Interviewer: A lysine sits in a loop beside a helix at the chosen site on small ribosomal subunit protein uS10, from Candidatus Karelsulcia muelleri. The binder is a nanobody, numbered sequentially along its chain and not by an antibody scheme.

The target is: MLNYKIKIKAFDGFVLNISVIQIMNYISKNNIKGNGPIHLPTKKKIYTILRSPHVHKKSREQFKLYIHQRFFFVYNVKYNVLKKIYIPSCVKLEITKIC

The starting nanobody is: QVQLVESGGSLVQPGGSLRLSCAASGRTSNLDTMGWFRQAPGKEREFVAAISEDPGRTNYADSAKGRFTLSRDNTKNTVYLQMNSLKPDDTAVYYCAAQWFNLSEFLEKFFSYWGQGTQVTVSS

Co-folded model of the target and the binder:
């Protein structure tokens, strides 16, 4: 049994919050000890696209992607127990071992 | 499963004091987060105070700071809310809430276990 960091990411803050609740419920059912959810700053990525090669700056377009993030520390748990965590498919789950 | 039983709710006069207690029982006797929410008539349930096992921190809502003190007994199955300098605005049903996990945010939906509530009335 080891300690893990569970990180979740999504472009939609509402979907991320659903995943947080699902993880909290799973943790309670399996008597897993840990800390969280811990809020990470939302990452903003800005992409600039020119619509025409011959127009002035006013024709430039920008779009923004917001990456919402949270993580948990979980202690003294088997990895196979963590693999059974269910979250929406649009949410990225990262499980990292900690010493 | 876990049961939370509140006690100590009463009618008190403004400026008075009251001590609420919440006892946890059942298969899971060491809940890492325990605390209190309250709901006044016609209002949403709001956070009052909570204590987390690790790092053993106590957190208070702004309305409770300086007047309320949350403590936990040595067995960690019981929490106490000492409420001093009570105001009519403190009139509410006070709910004990708990989570197996050490919470870093004290949102209502992050708590898995809830008591039935105890009525506190502050009135002359």
């Amino acid at each position: 049994m080891l300690n893990y960091k569970i990180k979740i990411k999504a472009f939609d803050g509402f979907v991320l919050n659903i995943s947080v609740i699902q993880i909290m419920n799973y943790i309670s059912k399996n008597n897993i000890k840990g800390n969280g959810p811990i809020h990470l700053p939302t990452k903003k990525k800005i992409y600039t696209i020119l619509r025409s090669p011959h127009v002035h700056k006013k024709s430039r377009e920008q779009f923004k992607l917001y990456i919402h993030q949270r993580f948990f520390f979980v202690y003294n748990v088997k990895y196979n127990v963590l693999k059974k965590i269910y979250i929406p498919s649009c949410v990225k789950l990262e499980i990292t071992k900690i010493c | 499963q876990v049961q939370l039983v509140e006690s100590g709710g009463s009618l008190v006069q403004p400026g008075g004091s009251l001590r609420l207690s919440c006892a946890a029982s059942g298969r899971t006797s060491n809940l890492d987060t325990m605390g209190w929410f309250r709901q006044a008539p016609g209002k949403e349930r709001e956070f009052v105070a909570a204590i987390s096992e690790d790092p053993g921190r106590t957190n208070y809502a702004d309305s409770a700071k300086g007047r309320f003190t949350l403590s936990r007994d040595n067995t960690k199955n019981t929490v106490y809310l000492q409420m001093n300098s009570l105001k009519p605005d403190d009139t509410a049903v006070y709910y004990c809430a708990a989570q197996w996990f050490n919470l870093s945010e004290f949102l209502e939906k992050f708590f898995s276990y809830w008591g039935q509530g105890t009525q506190v009335t502050v009135s002359s």

How do they meet?

Designer: Mostly through the binder's CDR3, which lies against the helix around target M24 and the loop following that lysine, K33. Every structure and outcome here is a computed prediction, plausible but unverified by measurement. Each variant is made from, and compared with, the best design so far, called the template.

Interviewer: What happens with D32A/D54Q/F101W?

Designer: Binder D32 forms a salt bridge with target K33, D54 grazes target N35, and F101 nestles among target residues including M24, I27 and F72. Predicted affinity decreases. No reliable pose emerges, so a lost charge or an oversized ring could be responsible, and neither can be singled out.

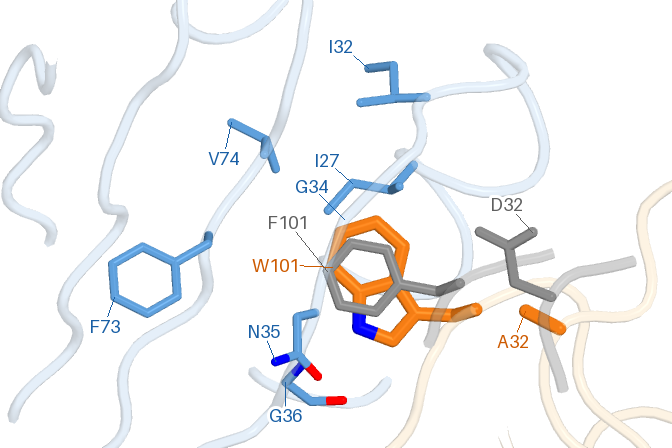
F101W and D32A, with old side chains in gray, new ones in orange and target residues, including I27, G34 and V74, in blue. Dashes in these pictures mark polar contacts in a single prediction; the text goes by what most predictions agree on, which may be fewer bonds.

Interviewer: And N102T?

Designer: Binder N102 pairs its backbone with target G34 and G36 and hydrogen-bonds to target N35. The variant is less likely to bind, by the model. Its placement is uncertain, but threonine may be too short to replace the amide's bond.

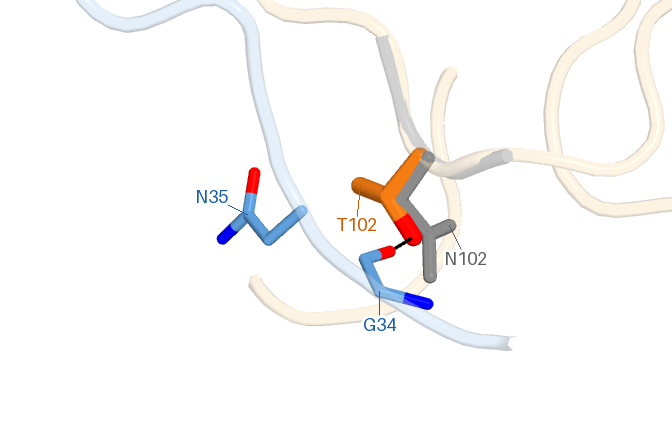
N102T beside target G34 and N35.

Interviewer: What about F110H?

Designer: Binder F110 rests against target V20 and P37. With histidine, predicted affinity is lower. There is no dependable pose to inspect, though a polar ring probably suits these nonpolar neighbours less well.

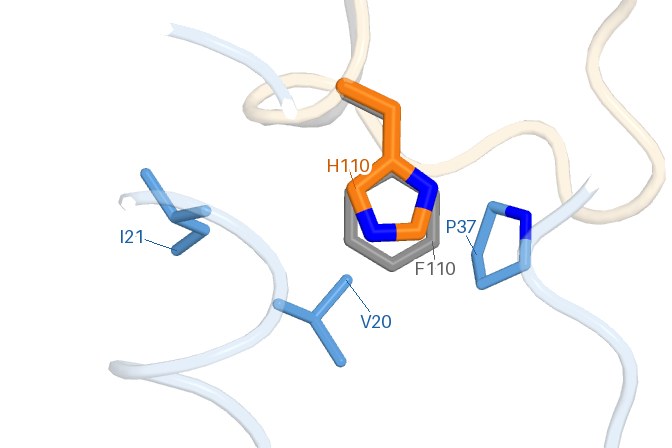
F110H with target V20, I21 and P37.

Interviewer: What does F101A do?

Designer: The binder's phenylalanine spans target M24 and I27 in the helix, K33 through G36 in the loop, and F72 and V74. Predicted affinity decreases sharply. The model cannot place this variant with confidence, and a methyl group presumably leaves most of the ring's space empty.

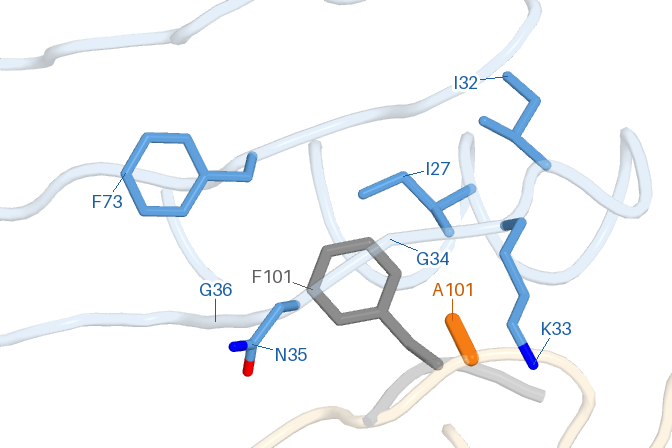
F101A near target I27, K33, G34 and F73.

Interviewer: How does D32E/N102I/F110Y fare?

Designer: These substitutions alter the binder's salt bridge to target K33, its bonding around target N35 and its packing against target V20 and P37. The variant is predicted to bind much more weakly. With no trustworthy pose and three simultaneous changes, the cause stays open.

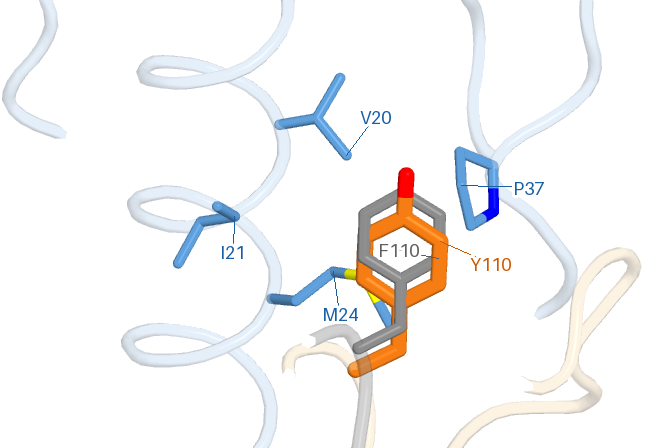
F110Y with target V20, I21, M24 and P37.

Interviewer: And W100N?

Designer: Binder W100 leans on target N31 and K33. Predicted affinity increases greatly, and this variant replaces the starting design as the template. The asparagine hydrogen-bonds to target N31, while binder Q99 loses its bond to target S28. A compact polar group probably fits this polar loop better than a bulky indole.

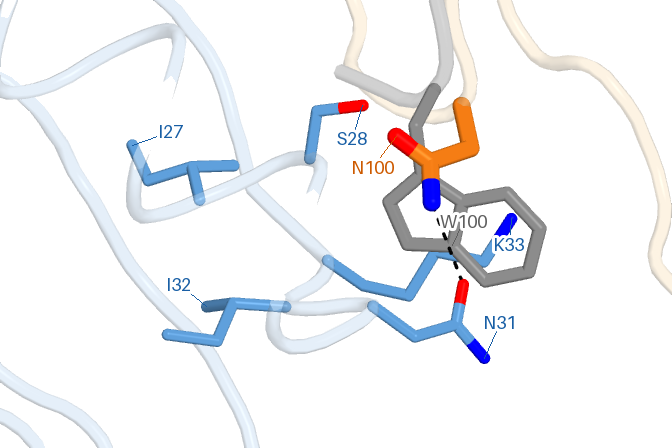
W100N among target S28, N31, I32 and K33.

Interviewer: What does N102T do on this template?

Designer: Here binder N102 lies against target N35 and bonds through its side chain to the backbone of target G34, in addition to its own backbone pairing. Predicted affinity is lower. Threonine keeps the pairing and packing, but the side-chain bond goes, and binder L103 and F110 no longer press on target M24. Those losses may explain the cost in this setting.

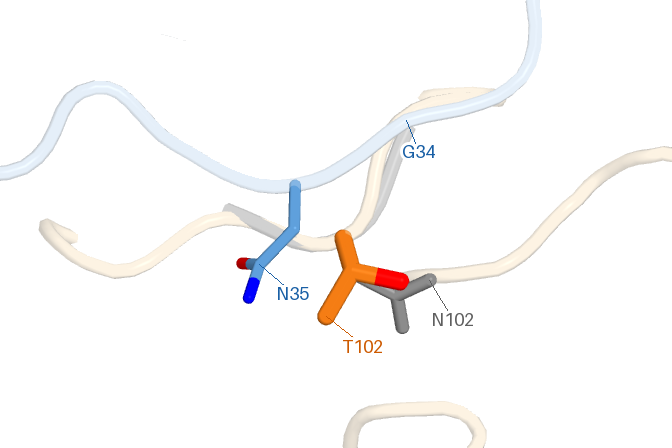
N102T next to target G34 and N35.

Interviewer: What about L103Q/S104A/F110I?

Designer: Binder L103 contacts target M24, S104 bonds to target N35 and G36, and F110 covers target V20, M24 and P37. By the model, the variant is far less likely to bind. Its pose is unresolved. Poorer cover for the methionine is one possible reason, but the substitutions cannot be separated.

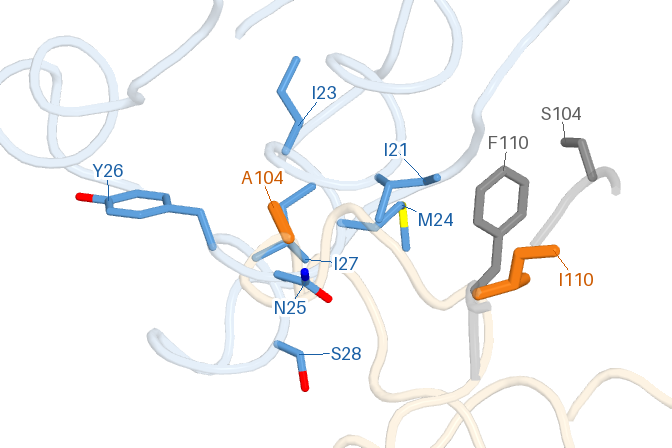
F110I and S104A, with the variant laid onto the earlier design's pose and target residues including I21, M24 and S28.

Interviewer: And D32N?

Designer: Binder D32 pairs its charge with target K33. With the neutral amide, predicted affinity is much lower. The new residue only brushes the lysine, binder N30 and F101 lose contacts with it too, and binder N102 loses its side-chain bond to target G34. New hydrogen bonds to target N31 and S28 apparently do not compensate. In this template, the salt bridge may steady the surrounding contacts.

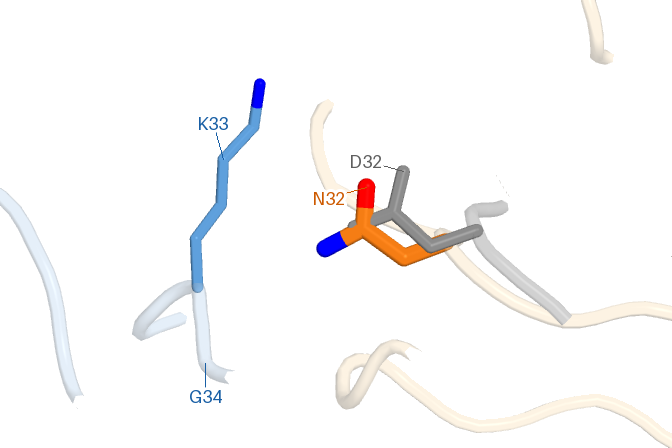
D32N with target K33 and G34.

Interviewer: How does N102T/S104Y/S112A come out?

Designer: Binder N102 and S104 bond along target G34 to G36, and S112 bonds to target S28. The variant is predicted to bind more tightly and becomes the template, carrying all three substitutions.

Binder Y104 gives up serine's backbone pairing but still bonds to target N35 and now reaches target I38. T102 keeps its backbone pairing, and A112 just skims target N25. Elsewhere, binder E53 gains a salt bridge to target K33, Q99 regains its bond to target S28, and N30 replaces N100 in bonding to target N31. The tyrosine's wider packing is a plausible contributor, although no variant isolates it.

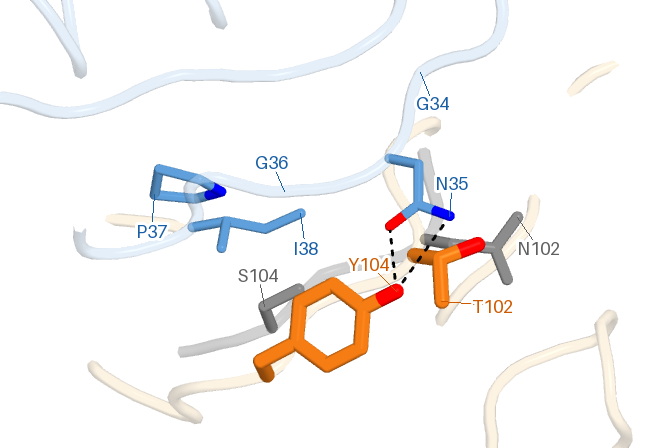
S104Y and N102T along target G34 through I38.

Interviewer: What happens with Q99T?

Designer: Binder Q99 hydrogen-bonds to target S28. Predicted affinity is higher with threonine, so Q99T joins the template. The new side chain hardly reaches that serine, and the contacts do not explain the gain.

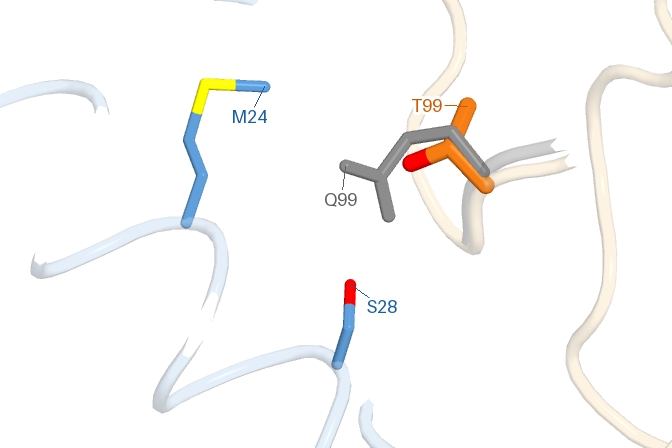
Q99T near target M24 and S28.

Interviewer: And P55G?

Designer: Binder P55, in CDR2, has no consistent contact with the target. Predicted affinity is essentially unchanged, and the template stays. Glycine has none either, and although binder D32 recovers its salt bridge to target K33, no net benefit shows.

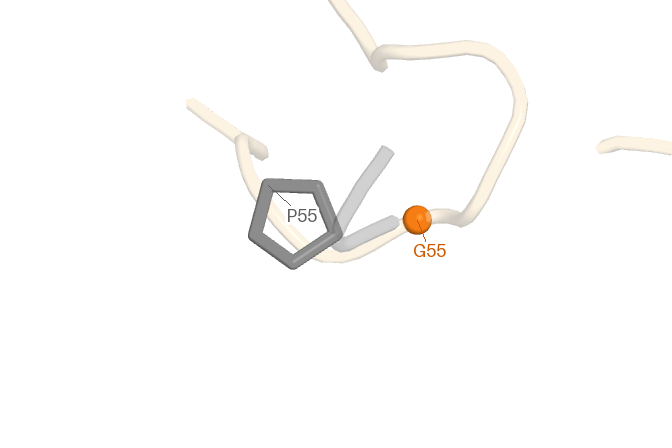
P55G, with the old binder laid onto the new pose and no target residue close enough to draw.

Interviewer: What about N30Y/L31W/L103Q?

Designer: Binder N30 bonds to the backbone of target N31 and lies against target N31 and K33. Binder L31 grazes that lysine, and L103 lightly touches target M24, G36 and P37. Predicted affinity decreases steeply.

Binder Y30 still meets target N31 but without the bond, and W31 finds no lasting partner. Binder Q103 bonds to the backbone of target G36, and D32 pairs with target K33. The large CDR1 rings may fit poorly, or losing the leucine may matter, since L103Q also appears in an earlier variant with a large predicted loss.

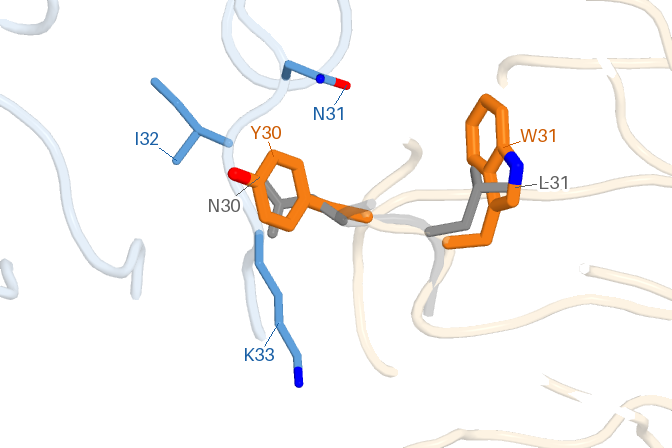
N30Y and L31W beside target N31, I32 and K33.

Interviewer: What does K109E do?

Designer: Binder K109 lies against target I21. Reversing its charge leaves predicted affinity about level, so the template keeps lysine. Glutamate makes the same contact, which suggests that the carbon stretch of the side chain matters more than its charged tip.

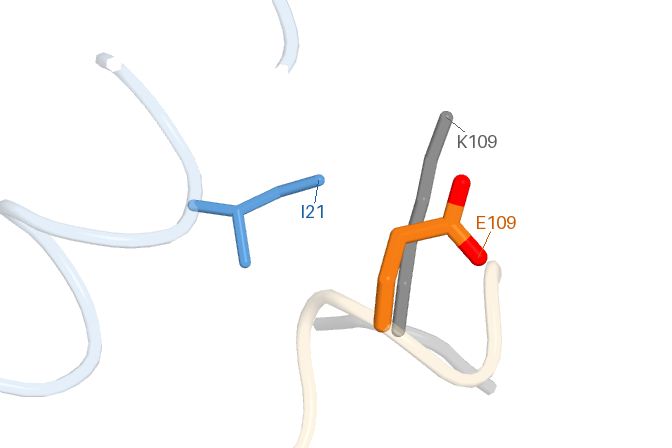
K109E with target I21.

Interviewer: And F101S?

Designer: In this template, binder F101 contacts target M24, I27, G34, N35 and F72. The variant is predicted to bind far more weakly. Of those partners, serine retains only G34, while binder F110 picks up target V20. As with alanine, the likely problem is that a small side chain cannot fill the hydrophobic space between helix and strand.

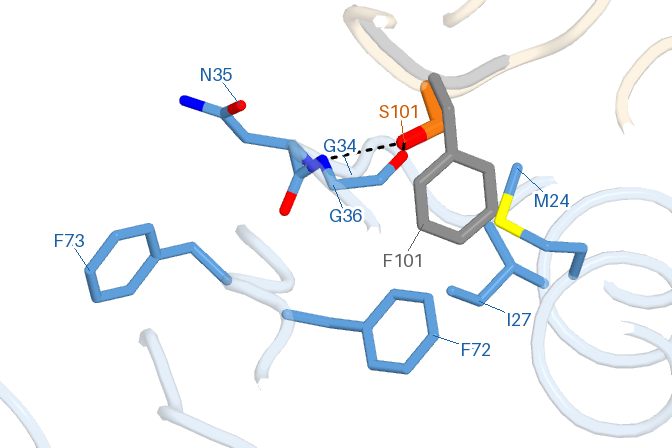
F101S among target M24, I27, G34 and F72.

Interviewer: How about E53L?

Designer: Binder E53 forms a salt bridge with target K33. Predicted affinity holds roughly steady, and the substitution is not carried forward. Leucine makes no stable contact, so this bridge seems dispensable, perhaps because the attraction only just repays the cost of taking the charges out of water.

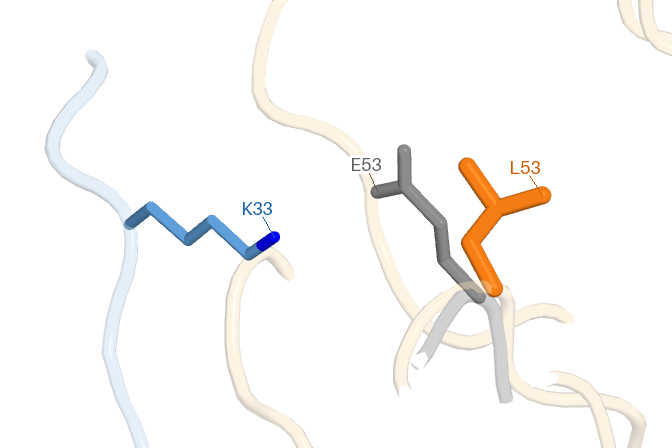
E53L with target K33.

Interviewer: What happens with D32A/P55G/K109E?

Designer: Binder D32 now only grazes target K33, P55 has no regular partner, and K109 rests on target I21. By the model, the variant is about as likely to bind as the template, which stays. The new residues behave much like the old ones, and binder N30 gains a bond to target N31. The contrast with D32N probably reflects context, because this template's aspartate has no salt bridge to lose.

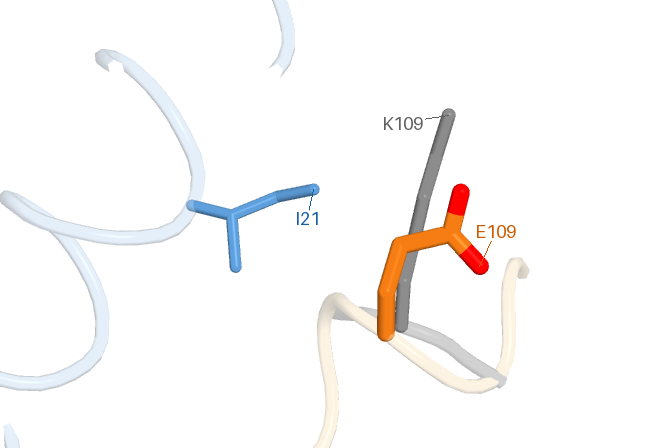
K109E beside target I21.

Interviewer: And T102N?

Designer: Binder T102 pairs its backbone with target G34 and G36 and sits against target N35. Restoring asparagine makes little difference to predicted affinity, so threonine remains. The local contacts are the same, while binder D32 settles against target K33 and N30 eases off target N31. Asparagine makes no side-chain hydrogen bond here, which may be why its earlier advantage is absent.

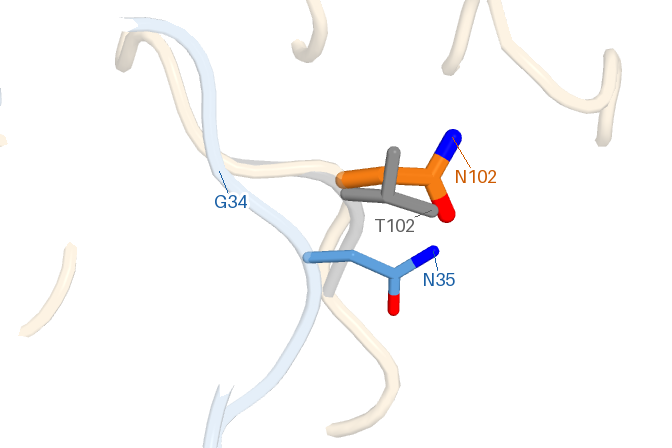
T102N beside target G34 and N35.

Interviewer: What about E53L/P55G/F106Y?

Designer: Of these binder residues, only E53 engages the target consistently, through its bridge to K33. Predicted affinity is about the same, and the template stands. None of the new residues holds a contact, but binder D54 takes up a salt bridge to the lysine, suggesting that neighbouring acids can share the role.

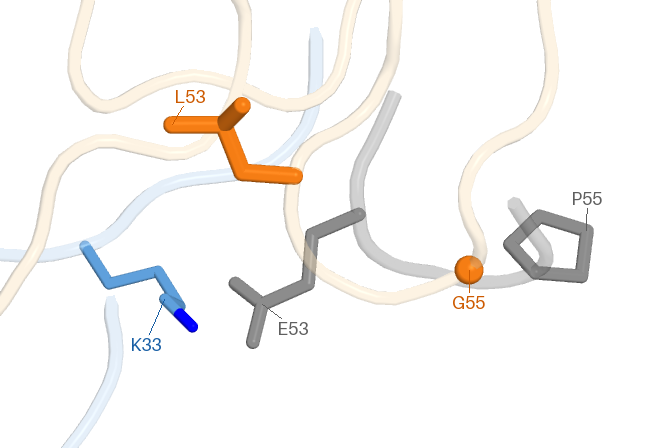
E53L and P55G with target K33.

Interviewer: Which design is best overall?

Designer: The one carrying Q99T/W100N/N102T/S104Y/S112A. Its predicted affinity is much higher than the starting design's, and its interface is modelled with confidence.

Its sequence is: QVQLVESGGSLVQPGGSLRLSCAASGRTSNLDTMGWFRQAPGKEREFVAAISEDPGRTNYADSAKGRFTLSRDNTKNTVYLQMNSLKPDDTAVYYCAATNFTLYEFLEKFFAYWGQGTQVTVSS

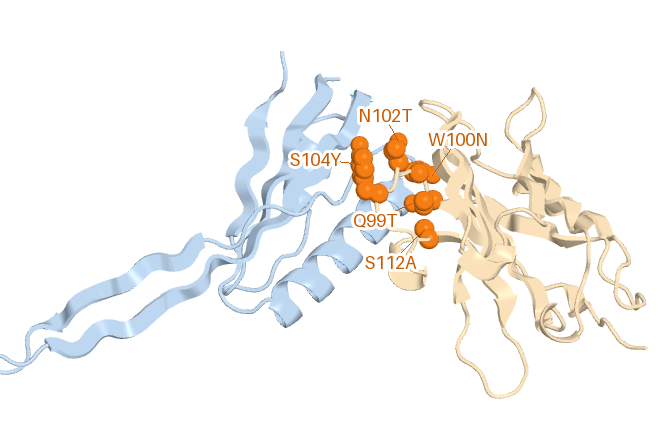
The whole final complex, with the target in pale blue, the binder in pale orange and side chains that differ from the start as orange spheres.

Interviewer: So what does this target want from a binder?

Designer: The predictions favor a CDR3 that combines a hydrophobic anchor with backbone pairing along the target's loop. The anchor is phenylalanine at binder position 101, against target M24, I27 and F72. Beside it, asparagine is strongly preferred to tryptophan at 100, where it ends up bonding to the backbone of target I32 and G34. Binder position 102 pairs with target G34 and G36 and accepts threonine or asparagine in the final setting.

They also favor threonine over glutamine at binder position 99, and phenylalanine over histidine at 110, against target M24 and P37. Tyrosine at 104, reaching target I38, is supported only as part of a combination. Binder positions 53, 55, 106 and 109 tolerate the substitutions tried.

The predictions argue against shrinking binder F101, and against combining bulky rings at 30 and 31 with glutamine at 103. An acid near target K33 needs judging in context: neutralizing binder D32 is costly while it holds the salt bridge, whereas the final design can spare either D32 or E53 with little change in predicted affinity.